The target was a putative bacterial pterin-4-alpha-carbinolamine dehydratase, possibly a single domain of the full protein. Its site was a largely hydrophobic helical face, bordered by charged side chains and by neighbouring strand and loop residues. The binder was a helical minibinder of 84 residues.

Target sequence: MEKLSVTEIETKLKTLDSWEYIDGAIETSLEFGNFKEAFATMTRIAFECELQGHHPDWSNVYKSLNIRLNTHDAGGVTEKDFKLAKAIENIVFGE

Starting binder sequence: SNAEIEDAFYAAFEEFLDAVEEGELTEEIGDAFFDALSNLSEEDKEAFARLMHKLAGLSYDRFEEIVENKDYIAFGKIMARLRQ

Structure prediction before any mutation:
Amino acid sequence: MEKLSVTEIETKLKTLDSWEYIDGAIETSLEFGNFKEAFATMTRIAFECELQGHHPDWSNVYKSLNIRLNTHDAGGVTEKDFKLAKAIENIVFGE
Amino acid sequence: SNAEIEDAFYAAFEEFLDAVEEGELTEEIGDAFFDALSNLSEEDKEAFARLMHKLAGLSYDRFEEIVENKDYIAFGKIMARLRQ
Repeated sequence: MEKLSVTEIETKLKTLDSWEYIDGAIETSLEFGNFKEAFATMTRIAFECELQGHHPDWSNVYKSLNIRLNTHDAGGVTEKDFKLAKAIENIVFGE
Repeated sequence: SNAEIEDAFYAAFEEFLDAVEEGELTEEIGDAFFDALSNLSEEDKEAFARLMHKLAGLSYDRFEEIVENKDYIAFGKIMARLRQ
């Protein structure tokens, strides 16, 4: 799995609604209506991470969720990170 | 299918959380949740356990004990604390 160039990353970010390229990773900050919504969403994301075999660096404070994605073995952002980011957006904004 | 199993789990978990919030948690709601949890793939069970550990500080041994005993009262107290 090869890391993407900055140009490739910025091009692919245009297909996502809420992610930025920051310090070697793509990152999003999400706000939910309450803790129950945040928790239910984190559970759905956790199951998707198991399905893809790829896991974010994430943190949660009450109803806020910060998610960072990169591929440690590649030393940067790869297609795996964008695949998971798209799935996360579908969980959060889609359906 | 696994998607159907996951959807059933989400529904049971939300009902459990609603019942905790409303003060209406019952053995029937607890049993439905633990049954739905038991139907998850091993991977999803582990993912949920890790999430409980991350969010609640719940040790894996304590979580296994709660699940084995279907201790909806203990789990309900843990969920109530998280909602604070």

All structures were predicted, and every binding outcome was inferred from them rather than measured.

In the starting model, binder helices 1 and 3 covered the target helix around F39, T43 and F47, while helix 5 reached target F35 and F39. Salt bridges joined binder D18 to target K36 and binder R50 to target E50. Each trial was built on, and compared with, the current lead, meaning the best design up to that point.

Trial 1 evaluated D7W in binder helix 1, where the aspartate had only grazed target R44. This binder was predicted to bind about as strongly as the starting design. The tryptophan rested against R44, and binder L17 gained contact with target K36, but covering a flexible, charged side chain apparently added little. The replacement was not kept.

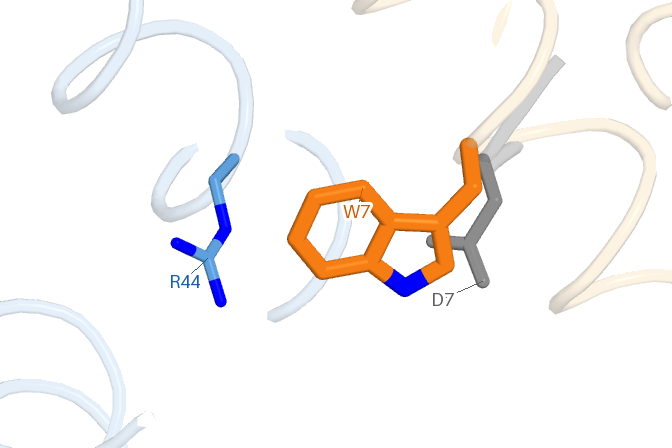
Binder replacement D7W beside target R44, with the old side chain in gray, the new one in orange and target residues in blue. These views use one predicted model apiece and draw its polar contacts as dashes; the discussion ignores those that don't recur across predictions.

Trial 2 made Y10F in helix 1, removing the hydroxyl from a ring that lay against target R44 and F47. For this variant, predicted binding improved. The phenylalanine kept both contacts and added target T43; elsewhere, binder L17 met target K36 and binder E6 eased away from target F47. A purely nonpolar ring probably suited this patch because a partly buried hydroxyl must give up water. Y10F was carried forward.

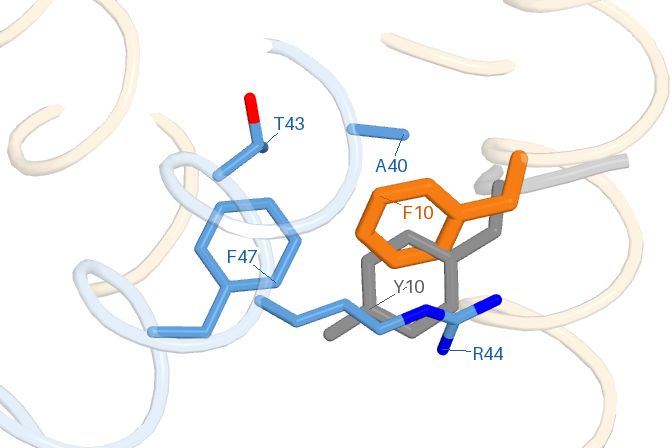
Binder replacement Y10F with target A40, T43, R44 and F47.

Trial 3 introduced L51N in helix 3, where the leucine sat among target F39, M42, T43 and W58. The replacement was predicted to disfavor binding. The asparagine formed a hydrogen bond to the backbone of target M42 but lost the leucine's packing, although binder E6 regained target F47. The polar bond probably could not repay the loss of hydrophobic burial, and leucine was retained.

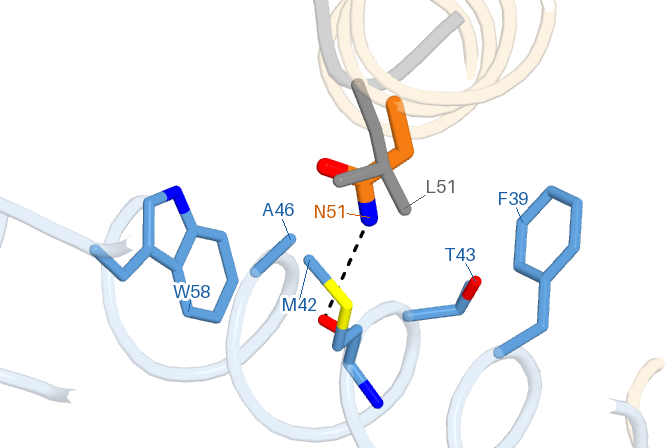
Binder replacement L51N with target F39, M42, T43, A46 and W58.

Trial 4 evaluated E43T and A47G together in helix 3. Binder E43 had lightly touched target E50, and A47 had lain against target A46, F47 and E50. This binder was predicted to bind more strongly than the current lead. The new threonine contacted target E50 and L51, while the glycine only brushed A46 and E50. Binder R50 gained packing and a hydrogen bond with target H55, and binder L51 reached target A46, though binder K54 lost its hydrogen bond to the target W58 backbone. Less charge repulsion and a closer approach of the helices were both plausible, but their contributions could not be separated. Both replacements were carried forward.

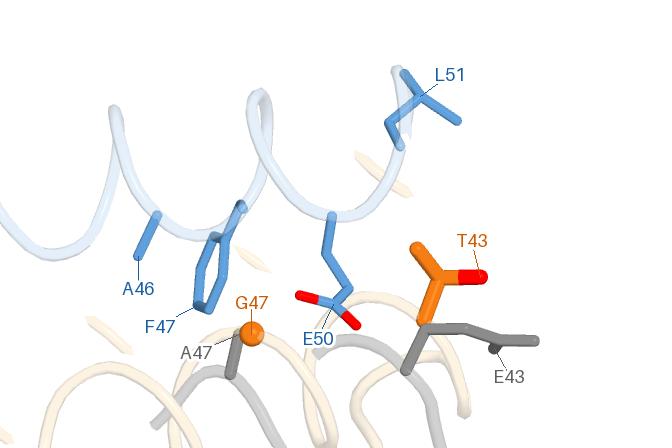
Binder replacements E43T and A47G with target A46, F47, E50 and L51.

Trial 5 combined T43N and D44I in helix 3, where the threonine contacted target E50 and L51 and the aspartate contacted target F47. For this variant, modelled binding deteriorated. The asparagine held only E50, whereas the isoleucine touched target F47 and L51. Losing the threonine's methyl group may have cost more than the isoleucine supplied, although neither change was tested alone. Neither was kept.

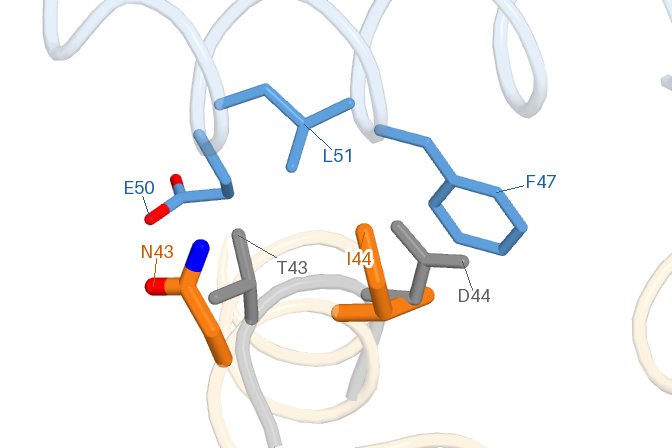
Binder replacements T43N and D44I with target F47, E50 and L51.

Trial 6 paired E27K and I29T in helix 2, at positions that made no lasting contact with the target. Together they had a roughly neutral influence on predicted binding. The new residues also stayed clear of the target, which probably explained why even a charge reversal mattered so little. The current lead was unchanged.

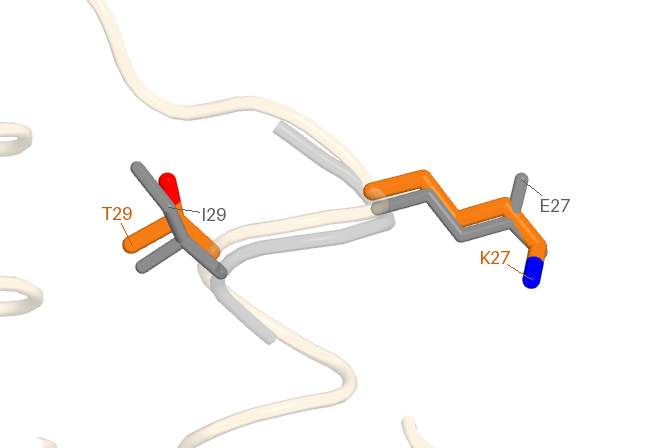
Binder replacements E27K and I29T, with no target residue near enough to be drawn.

Trial 7 evaluated L17Q in helix 1, where the leucine leaned on target K36. This binder was predicted to bind far more weakly than the current lead and was set aside. It could not be placed reliably on the target, so its contacts were unknown. The leucine had probably covered the hydrocarbon stem of the lysine, a role for which a polar amide is poorly suited.

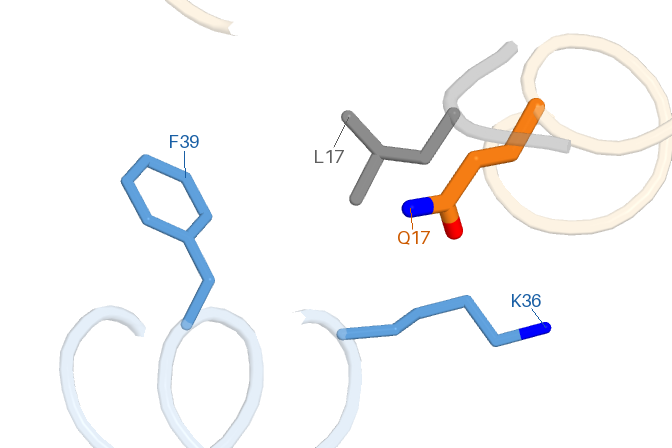
Binder replacement L17Q, laid onto the earlier design's pose, with target K36 and F39.

Trial 8 made E46Y in helix 3, replacing a glutamate that lay against the similarly charged target E50. For this variant, binding was expected to persist essentially unchanged. The tyrosine removed the like-charge pairing but made only glancing contact with E50, so reduced repulsion may have been offset by reduced packing. The glutamate stayed.

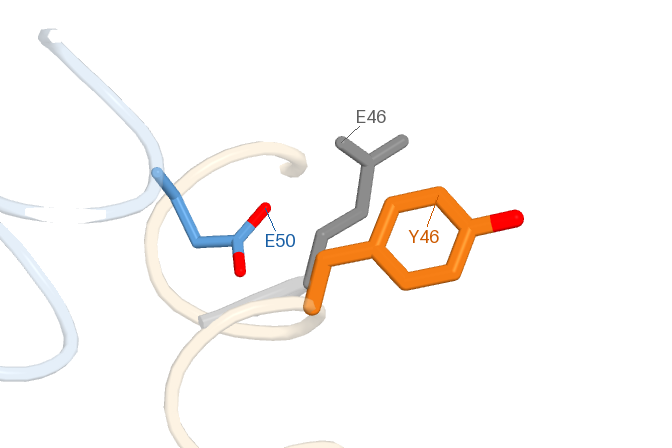
Binder replacement E46Y with target E50.

Trial 9 introduced G47M in helix 3, where the glycine just skimmed target A46 and E50. The replacement strongly disfavored binding in the prediction and was dropped. No dependable arrangement of the complex emerged. The helices probably approached too closely here to accommodate a long side chain, even a flexible, hydrophobic one.

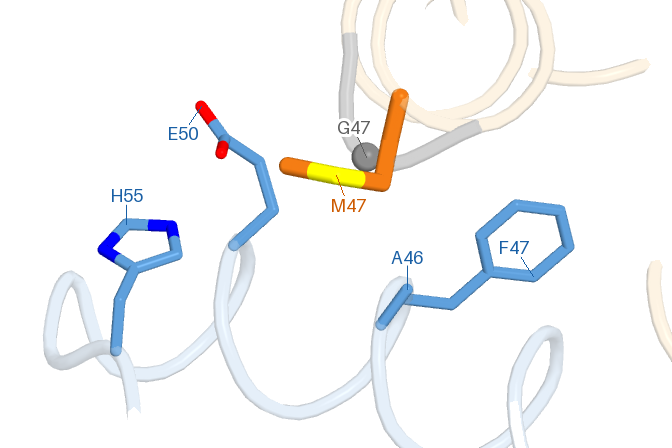
Binder replacement G47M with target A46, F47, E50 and H55.

Trial 10 evaluated T43H, at the helix 3 threonine that rested on target E50 and L51. Computed binding was much weaker than for the current lead, and the binder's position was too uncertain to assign contacts. Together with the earlier glutamate and asparagine variants, this suggested a preference for a compact, partly nonpolar side chain, which the imidazole ring would not satisfy. Threonine was retained.

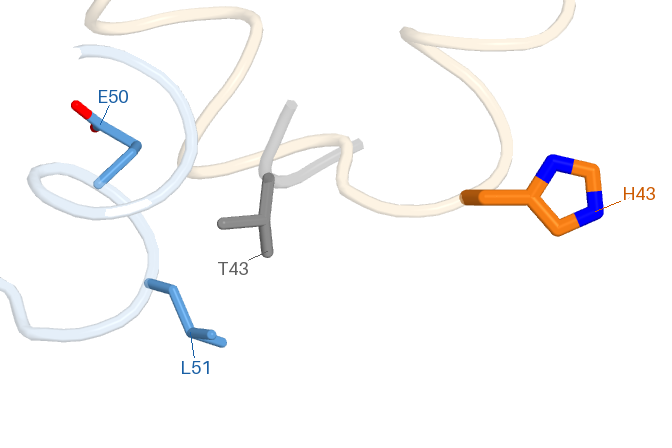
Binder replacement T43H, superimposed on the earlier design's pose, with target E50 and L51.

Trial 11 made E6L in helix 1, where the glutamate had marginal contact with target F47. For this variant, predicted binding stayed about the same. The leucine did settle against F47, but binder F9, F10 and L40 already lay near that ring, so further cover may have been redundant. The replacement was not adopted.

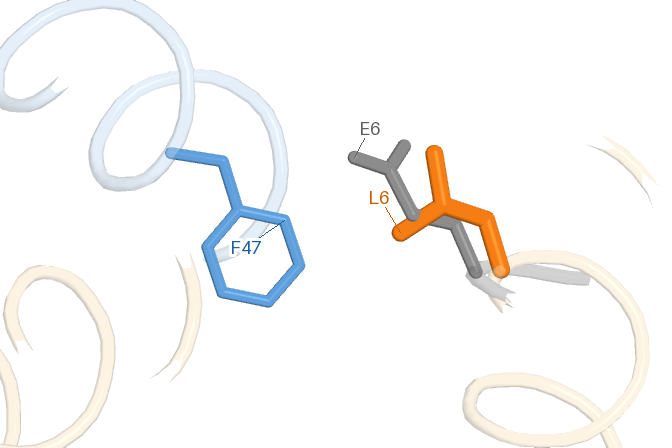
Binder replacement E6L with target F47.

Trial 12 introduced F13Y in helix 1, adding a hydroxyl to a ring that contacted target F39. This was predicted to disfavor binding severely, and the model gave no trustworthy binding mode. The hydroxyl may have been forced into a tight, nonpolar space without a hydrogen-bond partner, echoing the preference at binder position 10. Phenylalanine was kept.

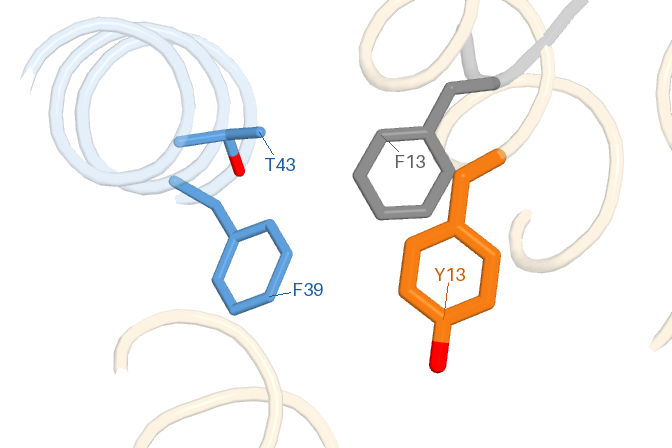
Binder replacement F13Y, laid onto the earlier design's pose, with target F39 and T43.

Trial 13 evaluated D44L in helix 3, where the aspartate adjoined target F47. This binder was expected to bind about as strongly as the current lead, which it did not displace. The leucine touched target F47 and L51, as isoleucine had in trial 5. Tolerance of a similar side chain hinted that T43N had caused that earlier decline, although isoleucine branches differently and could have carried its own cost.

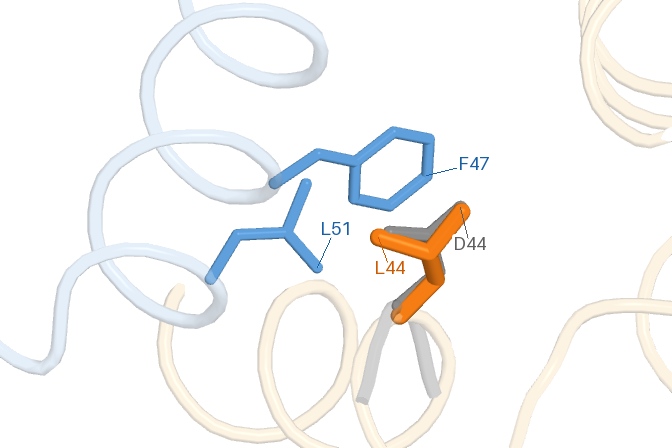
Binder replacement D44L with target F47 and L51.

Trial 14 combined F10Y in helix 1 with F48V in helix 3. In the current lead, F10 contacted target A40, T43, R44 and F47, and F48 contacted target T43. For this variant, predicted binding deteriorated sharply. The tyrosine lost A40, and the valine touched target F47 instead of T43. Added contacts from binder L17, D18 and M79 to target F39, K36 and F35, respectively, did not compensate. Trial 2 implied that the restored hydroxyl bore part of the cost, and the smaller valine may also have left a gap over target T43. Both were discarded.

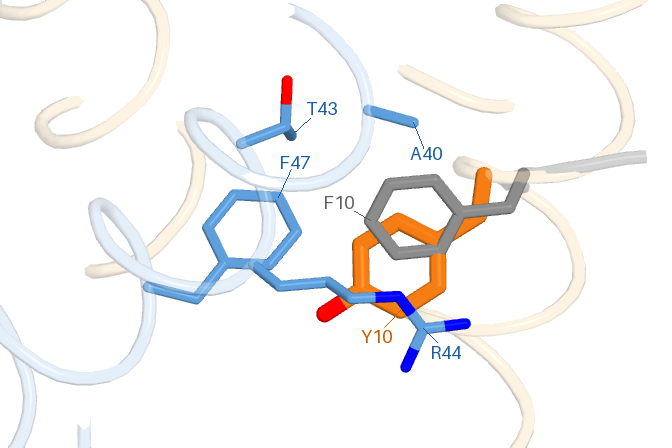
Binder replacement F10Y with target A40, T43, R44 and F47.

Trial 15 paired F48T and M52V in helix 3, whose original side chains lay on target T43 and F39, respectively. The pair was computed to disfavor binding heavily, leaving no well-defined complex. Both new residues were shorter and beta-branched, so they may have hollowed out the interface or destabilized the helix. Their separate effects were unresolved, and neither was kept.

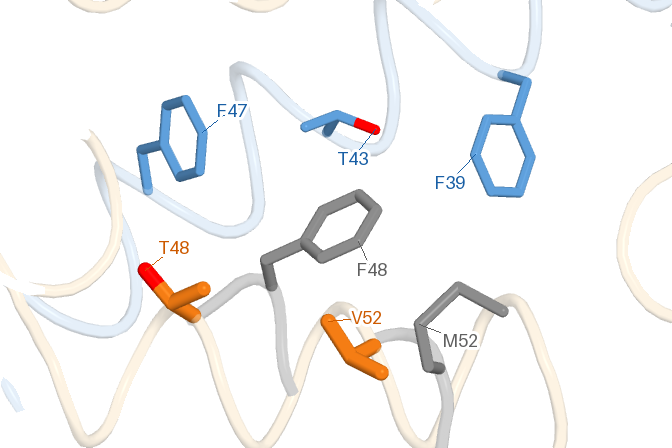
Binder replacements F48T and M52V, superimposed on the earlier design's pose, with target F39, T43 and F47.

Trial 16 evaluated G47K, again at the helix 3 glycine that lightly met target A46 and E50. This binder was predicted to bind far more weakly than the current lead and had no reliable placement. Lysine could in principle have paired with E50, but the similar result with methionine suggested that space mattered more than charge. Glycine remained.

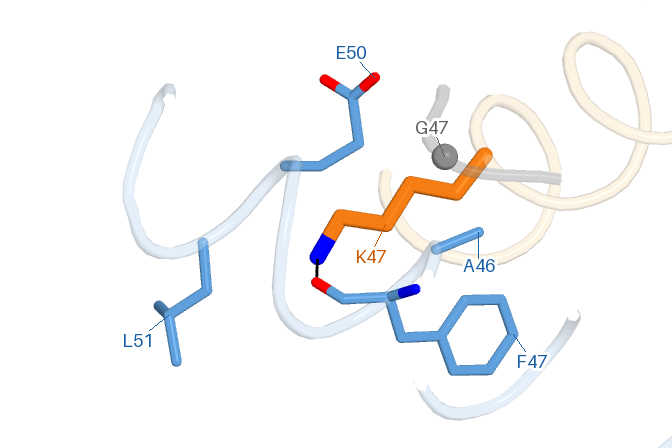
Binder replacement G47K with target A46, F47, E50 and L51.

Trial 17 made L51Q in helix 3, where the leucine now contacted target M42, T43, A46 and W58. For this variant, modelled binding fell steeply. The glutamine touched target F39, T43 and A46 and formed a hydrogen bond to that threonine, but no longer engaged M42 or W58. Binder K54 and L55 lost target W58 and F39, respectively, while binder M79 gained target F35. As with asparagine, a hydrogen bond appeared a poor exchange for nonpolar packing, and leucine was retained.

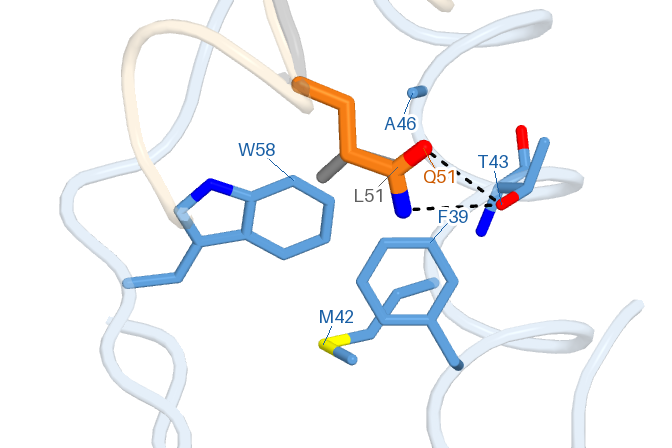
Binder replacement L51Q with target F39, M42, T43, A46 and W58.

Trial 18 introduced L55F in helix 3, where the leucine rested on target F39 and M42. The replacement was predicted to favor binding strongly. The phenylalanine gave up F39, kept M42 and extended to target W58, S59 and N60. Its broad, flat ring probably spanned the space between the target's helix and strand more fully than leucine could. L55F was carried forward.

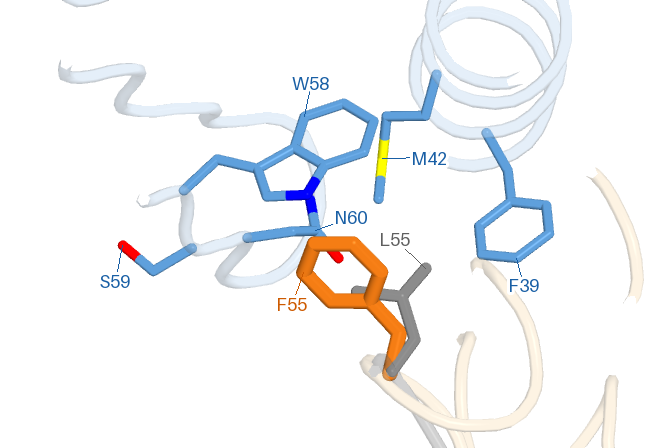
Binder replacement L55F with target F39, M42, W58, S59 and N60.

Trial 19 evaluated K54T in helix 3, where the lysine lay against target W58. This binder was predicted to bind much more weakly than the current lead, and its contacts could not be established. Threonine was probably too short to reproduce the lysine's packing on the tryptophan, and it is also less favorable in a helix. Lysine was kept.

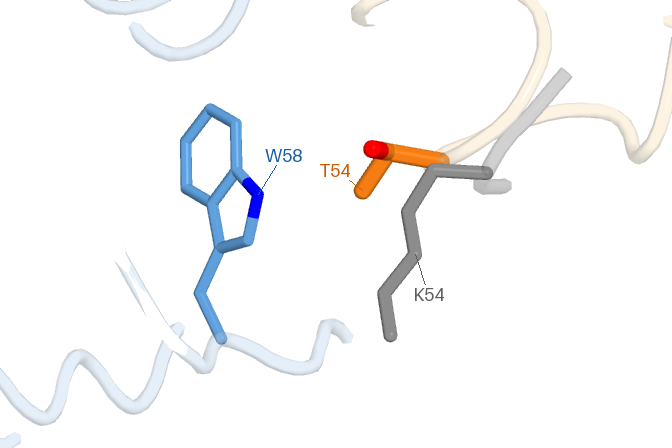
Binder replacement K54T, laid onto the earlier design's pose, with target W58.

The best design overall was that of trial 18, which carried Y10F, E43T, A47G and L55F. It was predicted to bind far more strongly than the starting design, with a confidently modelled interface.

Final binder sequence: SNAEIEDAFFAAFEEFLDAVEEGELTEEIGDAFFDALSNLSETDKEGFARLMHKFAGLSYDRFEEIVENKDYIAFGKIMARLRQ

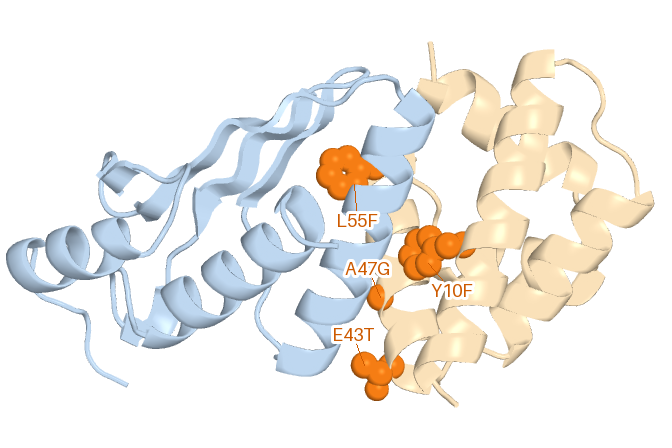
The whole final complex, with the target in pale blue, the binder in pale orange and the side chains that differ from the start as orange spheres.

Taken together, the predictions favored continuous nonpolar cover of the target helix, extended onto the adjacent strand. On binder helix 1, this meant phenylalanine at position 10 over target A40, T43, R44 and F47, phenylalanine at 13 against target F39, and leucine at 17 against target K36. On helix 3, it meant leucine at 51 among target M42, T43 and W58, phenylalanine at 55 reaching the strand, and the long lysine side chain at 54. Near target E50, the favored combination was a compact threonine at binder position 43 with glycine at 47. Bulky residues at binder positions 48 and 52 also appeared useful, although they were changed only in double replacements. Helix 5 contacts with target F35 and F39, and salt bridges from binder E14 and D18 to target K36 and from binder R50 to target E50, completed the modelled interface but were not varied.

The predictions disfavored ring hydroxyls at binder positions 10 and 13, polar amides at 17 and 51, histidine at 43, long side chains at 47 and threonine at 54. More hydrophobic residues at 6, 7, 44 or 46 brought no predicted gain, so the favored design placed nonpolar bulk where the target had room to bury it and kept side chains small where the helices met closely.